# Mutating an antibody Fv against a Lar family protein

The target is a restriction alleviation protein of the Lar family, possibly a single domain of it. All structures here are computed, and so is every verdict on binding; nothing is measured.

Target: MKPMMNDDGLLECPFCGGISAYKDYCHHRSMHNVACGDCGCGTDEWLYEEGAVKSWNTRNGHLYTADDYKQDAVERANGL

Starting design: VH: EVQLVESGGVLVKPGGSLKLSCAASGFTFDKYHMSWVRQTPEKRLEWVATILDDGSYQYYTDDVKGRFTVSRDNARNNLFLQMSHLRSEDTGIYYCSRFEPGKGFDFWGRGTTLTVSS VL: DIQMTQSPTSLSVSVGETVTITCRISENIFGYLAWYQQKEGKSPQLLVYAADNLADGVPSRFSGSGSGTQYSLKINSLQSEDFGNYYCQHYFQYPFTFGGGTKVEIK

Predicted complex (target, then binder):
């Protein structure tokens, strides 16, 4: 069963299961990360947003992308 | 015209210390990250260090951590590399380069040659 | 560290030939890849950034392509001033690493 992905394209938290993950940016270090808004679990820092998102969205060696969820979005729009 | 001019490269014995300089002109220096990149005698290119535009953070390749310090003087448009505990493996041409996150190393200086030998 | 495997190591070619240099990368770098040209006795110069954008002043016979873990530099109708060394380099994450280089020399 694939993890849930929130509207920002970020998976549910691997620790707490919450869907409040968000993209964050440290202006002081000029670095990006992804963190859970519920429990504070997060990725290491990355030079670009893509690295942070890849780090967060990889589970058991599999990278989940928006393409993995295209059919789910069509089904929700149609009330299925 | 962007210009980057390195200086300070000489022959140094192993264990020695040396400070390299880079004079920058032709752009707004304090708006750009700056880097040092070296080229070995075998012609390999190796990134050494990057310092953020305001000098607040520095990033280093692993084999120079604790031995090299990158710094900048934004009032005088200078970039520096302080080196200590030099090894023969540090031998090479040291280039000053402007780093732009969207473009990589978009301008390079002429280089200054460091030789570390007994 | 991200490993960069550049091929071929060297090319012996004539003026007017088309050359392709390939860079294979150990993980996805999301297009944060540059190509540099270094002529004998000179410093490197940026040719291509962000995989497929020509740097200012670079002739249109140069082009970059690729995505993910594989990228290429193409030189159409090679000119005499194009002989030298070519390097790929990622700037996706620290540490930045370079390919081993490709020497392009006259046949």
């Amino acid at each position: 069963m694939k993890p849930m992905m929130n509207d920002d394209g970020l998976l549910e938290c691997p620790f707490c299961g919450g869907i409040s993950a968000y993209k964050d940016y440290c202006h002081h270090r000029s670095m990006h990360n992804v963190a859970c808004g519920d429990c504070g679990c997060g990725t290491d820092e990355w030079l670009y947003e893509e690295g942070a998102v890849k780090s967060w969205n990889t589970r058991n060696g599999h990278l989940y992308t928006a393409d993995d969820y295209k059919q789910d979005a069509v089904e929700r729009a149609n009330g299925l | 015209e962007v210009q980057l001019v390195e200086s300070g490269g000489v022959l140094v014995k192993p264990g020695g210390s040396l400070k390299l300089s880079c004079a920058a002109s032709g752009f707004t220096f304090d708006k750009y990250h700056m880097s040092w990149v070296r080229q070995t005698p075998e012609k390999r290119l190796e990134w050494v260090a990057t310092i953020l535009d305001d000098g607040s953070y520095q990033y280093y390749t692993d084999d120079v951590k604790g031995r090299f310090t990158v710094s900048r003087d934004n009032a005088r448009n200078n970039l520096f590399l302080q080196m200590s505990h030099l090894r023969s493996e540090d031998t090479g041409i040291y280039y000053c380069s402007r780093f732009e996150p969207g473009k990589g190393f978009d301008f390079w200086g002429r280089g200054t040659t460091l030789t570390v030998s007994s | 560290d991200i490993q960069m495997t550049q091929s071929p190591t060297s090319l012996s070619v004539s003026v007017g030939e088309t050359v392709t240099i390939t860079c294979r990368i150990s993980e996805n770098i999301f297009g944060y890849l540059a190509w540099y040209q270094q002529k004998e006795g000179k410093s490197p110069q940026l040719l291509v950034y962000a995989a497929d954008n020509l740097a200012d002043g670079v002739p249109s016979r140069f082009s970059g392509s690729g995505s993910g873990t594989q990228y290429s530099l193409k030189i159409n109708s090679l000119q005499s001033e194009d002989f030298g060394n070519y390097y790929c380099q990622h700037y996706f994450q620290y540490p930045f690493t370079f390919g081993g280089g490709t020497k392009v020399e006259i046949k």

Numbering is sequential along each chain. Antibody residues are marked VH or VL, and unmarked residues belong to the target.

In the starting model, VH Leu52 and VH Tyr57 rest against the target's His28–Arg29 loop. A second loop, carrying Trp46, Leu47 and Tyr48, meets CDR-L3, and Tyr48 hydrogen-bonds to the backbones of VH Pro101 and VL Tyr91. CDR-L1 faces a helix: VL Tyr32 hydrogen-bonds to Glu50, VL Phe30 lies against Glu50 and Lys54, and VL Glu27 forms a salt bridge with Lys54.

Each mutant is built on the incumbent, the best design so far.

## Mutant 1

VH Tyr59Ile + VL Tyr32Phe, set against the starting design, is a weaker predicted binder. VH Tyr59 only grazes Met31, while VL Tyr32 contacts Tyr48 and Glu50. Phenylalanine lacks the hydroxyl that bonds to Glu50, but the mutant cannot be placed reliably, so the cause stays open.

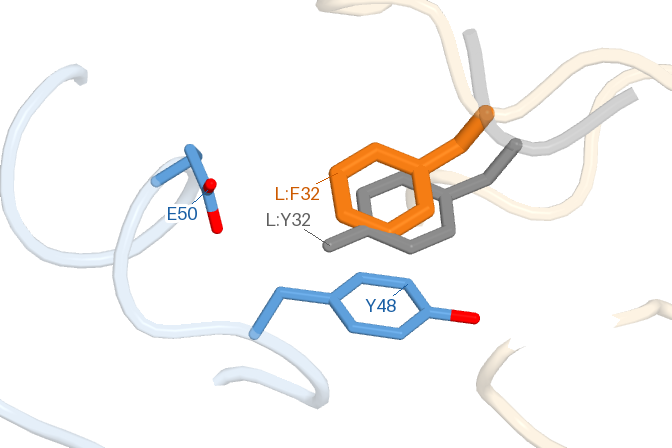
VL Tyr32Phe near Tyr48 and Glu50, with the old side chain gray, the new one orange and target residues blue. Only one of the repeated predictions is pictured each time, with dashes for its possible hydrogen bonds; the text follows the consensus of the predictions, so the two can differ.

## Mutant 2

VH Ser56Ile + VH Phe105Leu should bind more tightly than the incumbent, and replaces it. VH Ser56 brushes His28, and neither new side chain holds a steady target contact. Elsewhere, VH Tyr59 and VL Tyr94 settle against Met31, suggesting an indirect benefit.

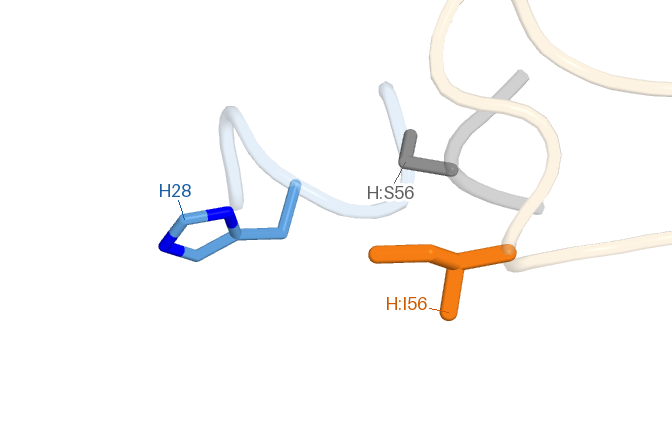
VH Ser56Ile near His28.

## Mutant 3

Following VH Tyr59Pro + VL Tyr32Met, predicted binding is far worse than the incumbent's. The rings that meet Met31 and Tyr48 are both removed, and proline may also distort the CDR-H2 backbone. No dependable model of the complex emerges.

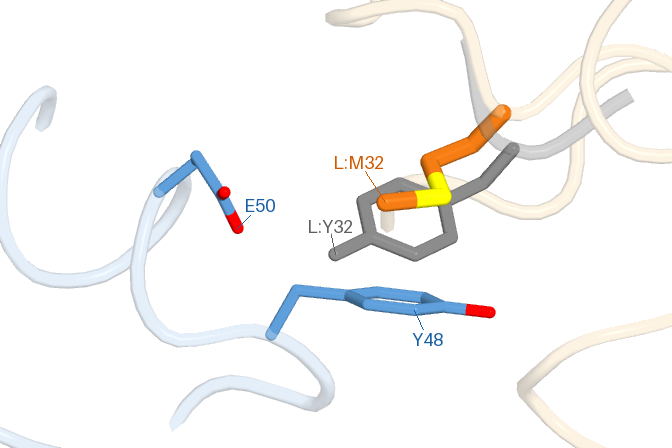
VL Tyr32Met near Tyr48 and Glu50.

## Mutant 4

VH Tyr59Phe + VH Phe99Val is a weaker predicted binder than the incumbent. VH 59 keeps a ring that could meet Met31 but loses its hydroxyl. VH 99, on the fringe of Leu47 and Tyr48, shrinks. The binding geometry is too uncertain to show which matters.

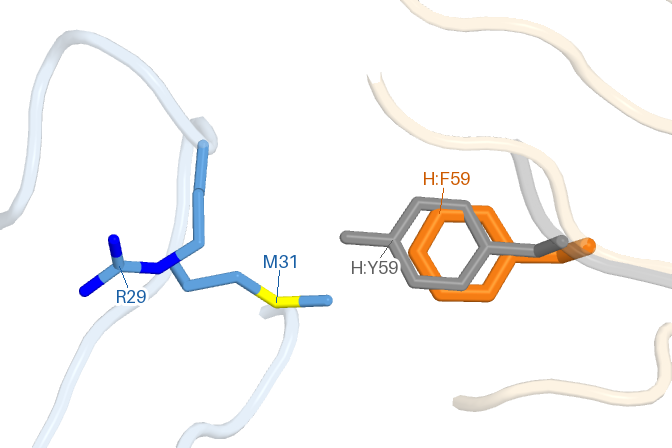
VH Tyr59Phe near Arg29 and Met31.

## Mutant 5

VL Asn28Trp + VL Tyr94Trp should bind about as well as the incumbent, which stays. VL 28 goes from skimming Lys54 to bonding with it through the backbone, and VL Phe92 reaches Glu50. VL Trp94 keeps Leu47, but both it and VH Tyr59 lose Met31. Gains and losses may cancel.

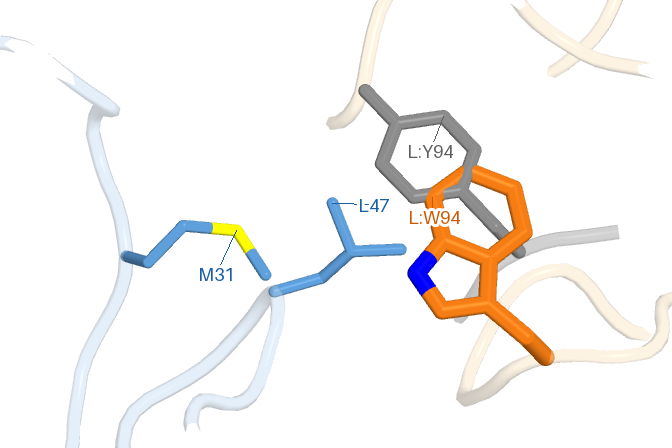
VL Tyr94Trp near Met31 and Leu47.

## Mutant 6

With VH Tyr59Phe + VH Phe99Ile, the target is expected to be bound worse than by the incumbent. Isoleucine is larger than the valine of mutant 4, yet placement is again unreliable. The shared loss of either the VH 59 hydroxyl or the VH 99 ring could be responsible.

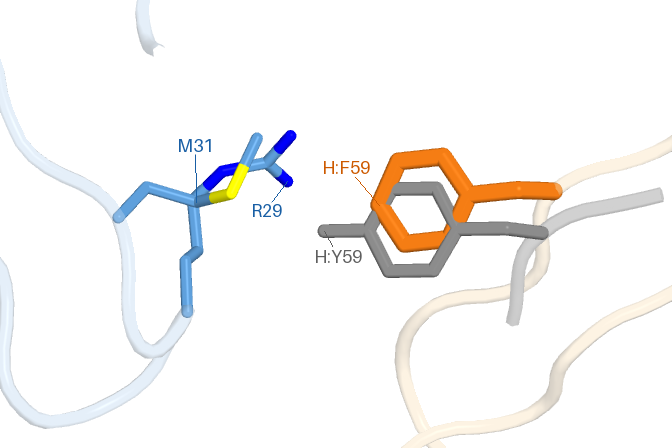
VH Tyr59Phe beside Arg29 and Met31.

## Mutant 7

VH Gly102Glu + VL Phe30Leu is a stronger predicted binder and becomes the incumbent. VL Leu30 lies against Glu50 and Lys54 as phenylalanine did, so an aliphatic group seems sufficient beside their carbon stems. VL Asn28 closes on Lys54, while the VL Glu27 salt bridge disappears. VH 102 has no stable target contact before or after. These contacts do not clearly explain the gain.

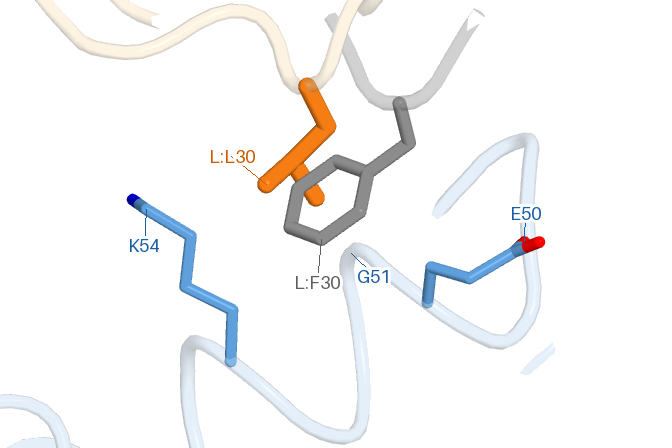
VL Phe30Leu near Glu50, Gly51 and Lys54.

## Mutant 8

VL Tyr32Pro + VL Phe92Trp should bind less tightly than the incumbent. VL Pro32 still touches Tyr48 but gives up the Glu50 hydrogen bond. VL Trp92 adds Tyr48 to its contacts with Trp46 and Gly51, while VH Tyr59 and VL Tyr94 leave Met31. The extra packing apparently fails to cover the losses.

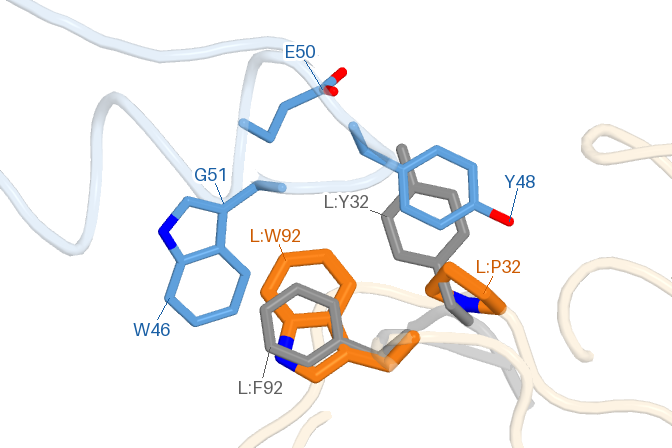
VL Phe92Trp and VL Tyr32Pro near Trp46, Tyr48, Glu50 and Gly51.

## Mutant 9

Following VH Ile56Ser + VL Gln93Asn, predicted binding improves, and this mutant takes over as incumbent. The restored VH Ser56 hydrogen-bonds to the His28 backbone, where isoleucine had no lasting contact. VL Asn93 keeps glutamine's packing against Trp46 and adds hydrogen bonds to the backbone of Glu45 and Leu47. Short polar groups plausibly suit the exposed backbone of these loops.

VH Tyr59 also bonds to the Arg29 backbone, VH Leu52 reaches Ser30, and VH Phe99 meets Leu47. Neither mutation can take sole credit.

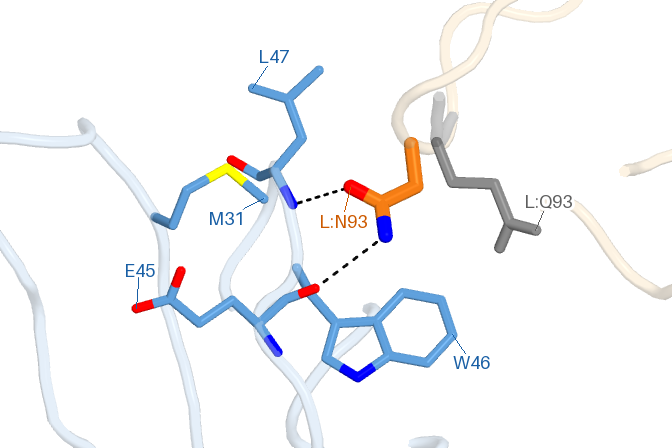
VL Gln93Asn near Met31, Glu45, Trp46 and Leu47.

## Mutant 10

VL Leu30Tyr + VL Tyr32Phe is a far weaker predicted binder than the incumbent. VL Tyr30 still meets Glu50 and Lys54, but VL Asn28 loses Lys54. VL Phe32 touches Tyr48 and Glu50 without the hydrogen bond. Added bulk beside the helix may compound that loss.

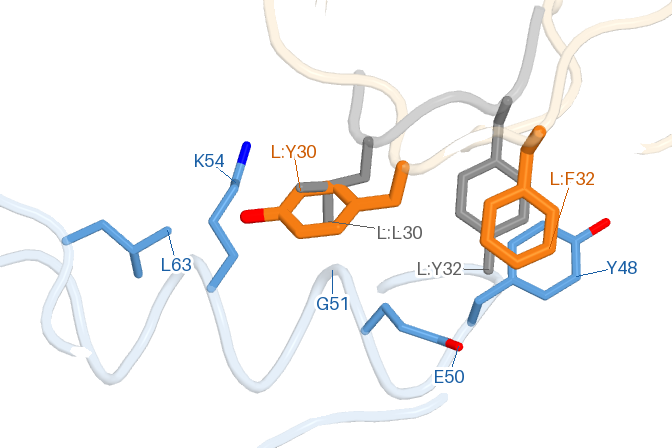
VL Leu30Tyr and VL Tyr32Phe near Tyr48, Glu50, Gly51, Lys54 and Leu63.

## Mutant 11

VL Phe92Asn + VL Tyr94His should bind far less tightly than the incumbent. The original rings cover Trp46 and Gly51, and Met31 and Leu47, respectively. Smaller, more polar replacements probably suit this hydrophobic surface poorly, though no trustworthy complex is available to inspect.

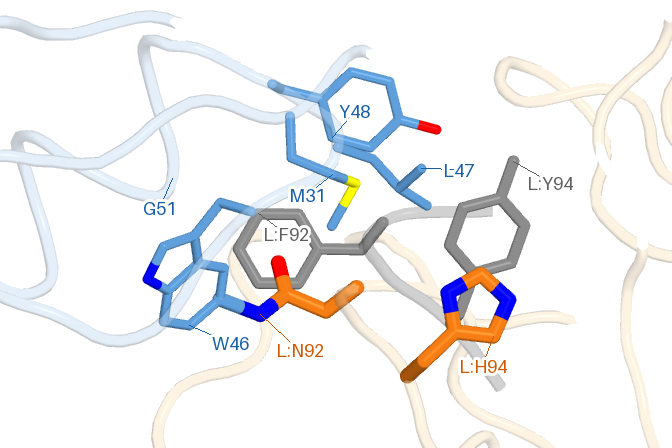
VL Phe92Asn and VL Tyr94His near Met31, Trp46, Leu47, Tyr48 and Gly51.

## Mutant 12

After VL Tyr32Phe + VL Tyr91His, predicted binding roughly matches the incumbent's, and neither mutation is kept. VL Phe32 again trades the Glu50 hydrogen bond for packing. VL His91 retains the backbone bond to Tyr48 and adds one from its side chain, which may compensate. The VL 32 hydroxyl is thus dispensable in at least this setting.

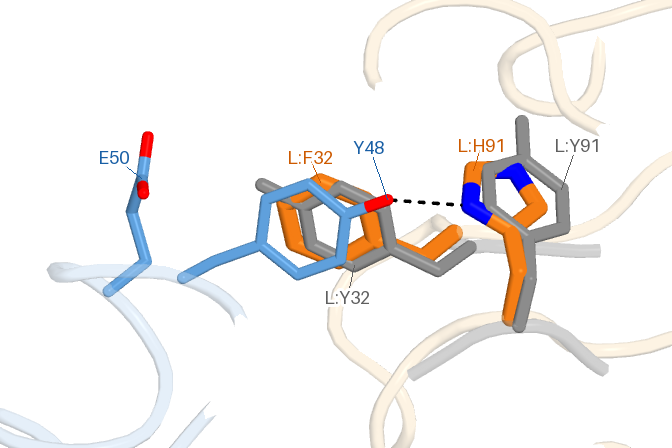
VL Tyr32Phe and VL Tyr91His near Tyr48 and Glu50.

## Mutant 13

VH Ser56Gly + VL Asn28Gln is a roughly equivalent predicted binder, so the incumbent stands. Glycine loses the hydrogen bond to His28 and only brushes it, while glutamine meets Lys54 as asparagine did. The serine's bond may contribute little, which hints that VL Asn93 matters more in mutant 9.

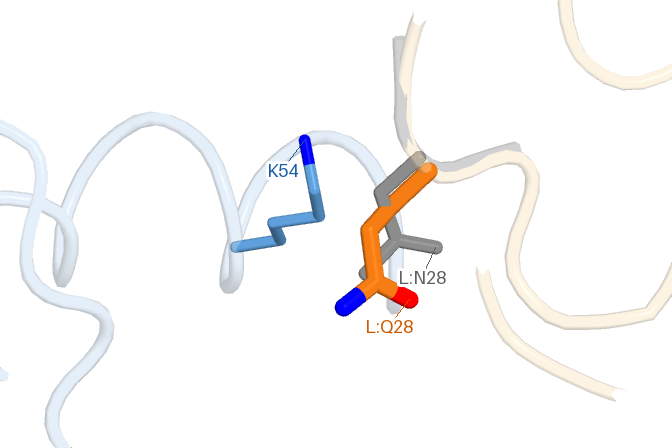
VL Asn28Gln near Lys54.

## Mutant 14

VH Tyr59Arg + VH Phe99Ile should bind less tightly than the incumbent. VH Arg59 keeps Met31 but not the bond to the Arg29 backbone, and VH Ile99 falls away from Leu47. VH Ser56 also releases His28, although VL Tyr91 gains packing against Tyr48. A looser VH grip is a plausible cause.

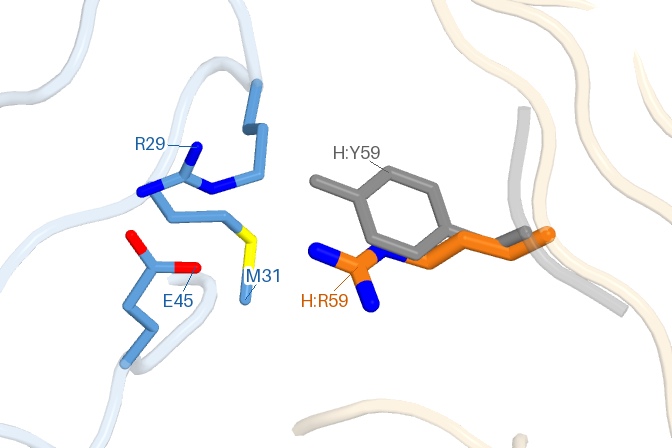
VH Tyr59Arg near Arg29, Met31 and Glu45.

## Mutant 15

Following VH Tyr57Asp + VL Tyr32Met, predicted binding falls far below the incumbent's. Aspartate could attract Arg29 but lacks the broad face that VH Tyr57 lays against it and His28. Methionine removes both the ring beside Tyr48 and the hydroxyl bonded to Glu50. The resulting arrangement is too uncertain to interpret.

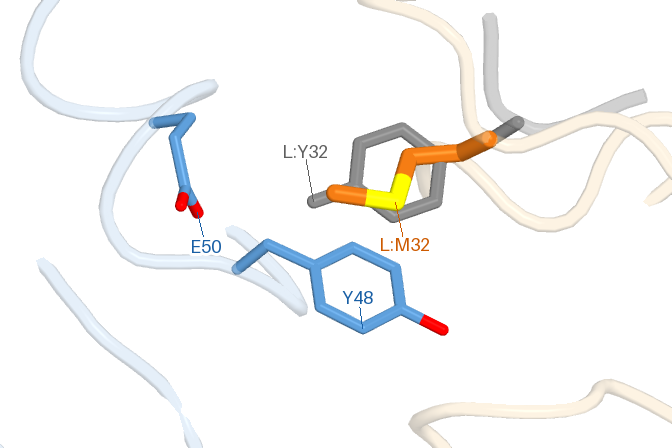
VL Tyr32Met beside Tyr48 and Glu50.

## Mutant 16

VL Asn28Asp + VL Asn93Trp is a far weaker predicted binder than the incumbent. VL Asp28 stays against Lys54 and adds a backbone hydrogen bond to it. VL Trp93 leans on Glu45 and Trp46 but loses asparagine's bonds to the loop backbone, the likelier source of the drop.

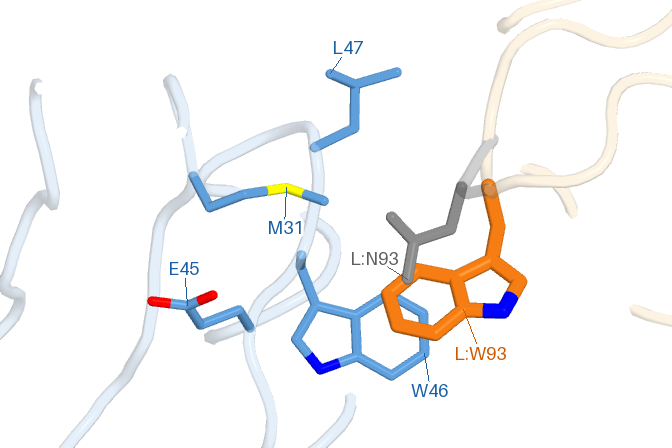
VL Asn93Trp near Met31, Glu45, Trp46 and Leu47.

## Mutant 17

VL Tyr32Val + VL Tyr91Ile should bind far less tightly than the incumbent. Both new side chains touch Tyr48, and the backbone bond from VL 91 survives, but the Glu50 hydrogen bond goes. Unlike mutant 12, this pair has no rings and no substitute bond, which may explain the difference.

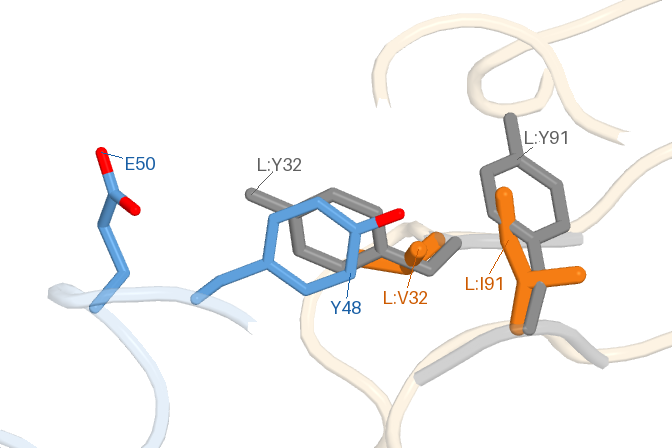
VL Tyr32Val and VL Tyr91Ile near Tyr48 and Glu50.

## The best design

Mutant 9 is the overall best, with far better predicted binding than the start and a moderately confident interface. It carries VH Gly102Glu + VH Phe105Leu + VL Phe30Leu + VL Gln93Asn, with VH 56 back to serine.

Final design: VH: EVQLVESGGVLVKPGGSLKLSCAASGFTFDKYHMSWVRQTPEKRLEWVATILDDGSYQYYTDDVKGRFTVSRDNARNNLFLQMSHLRSEDTGIYYCSRFEPEKGLDFWGRGTTLTVSS VL: DIQMTQSPTSLSVSVGETVTITCRISENILGYLAWYQQKEGKSPQLLVYAADNLADGVPSRFSGSGSGTQYSLKINSLQSEDFGNYYCQHYFNYPFTFGGGTKVEIK

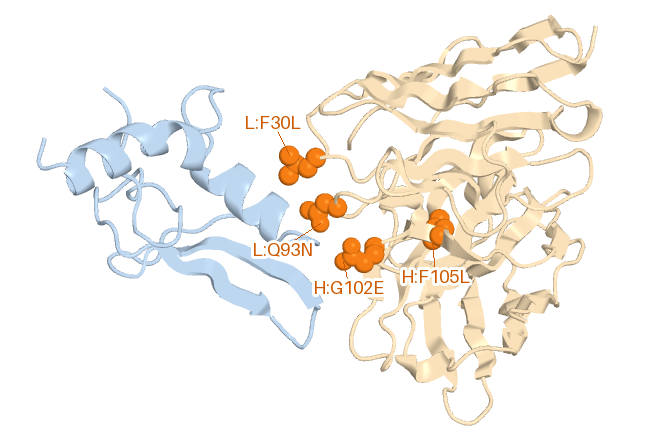
The whole final complex, with the target pale blue, the binder pale orange and side chains that differ from the start as orange spheres.

## What this target wants

Every mutation comes paired with another, so preferences at single positions are inferences.

At the Glu45–Tyr48 loop, the predictions favor a short amide, VL Asn93, bonding to the backbone. Aromatic VL Phe92, VL Tyr94, VL Phe96 and VH Phe99 surround it, covering Trp46 and Leu47. The backbones of VH Pro101 and VL Tyr91 hold Tyr48.

At the helix, they favor leucine at VL 30 and a ring at VL 32, either tyrosine bonding to Glu50 or phenylalanine accompanied by VL His91. Along His28–Met31, they favor VH Tyr57 for packing and VH Tyr59 for both packing and a backbone bond. VH 56 and VL 28 appear more tolerant.

The predictions argue against non-aromatic residues at VL 32, replacing VH Tyr59, bulk at VL 93, and making VL 92 and VL 94 smaller and more polar together.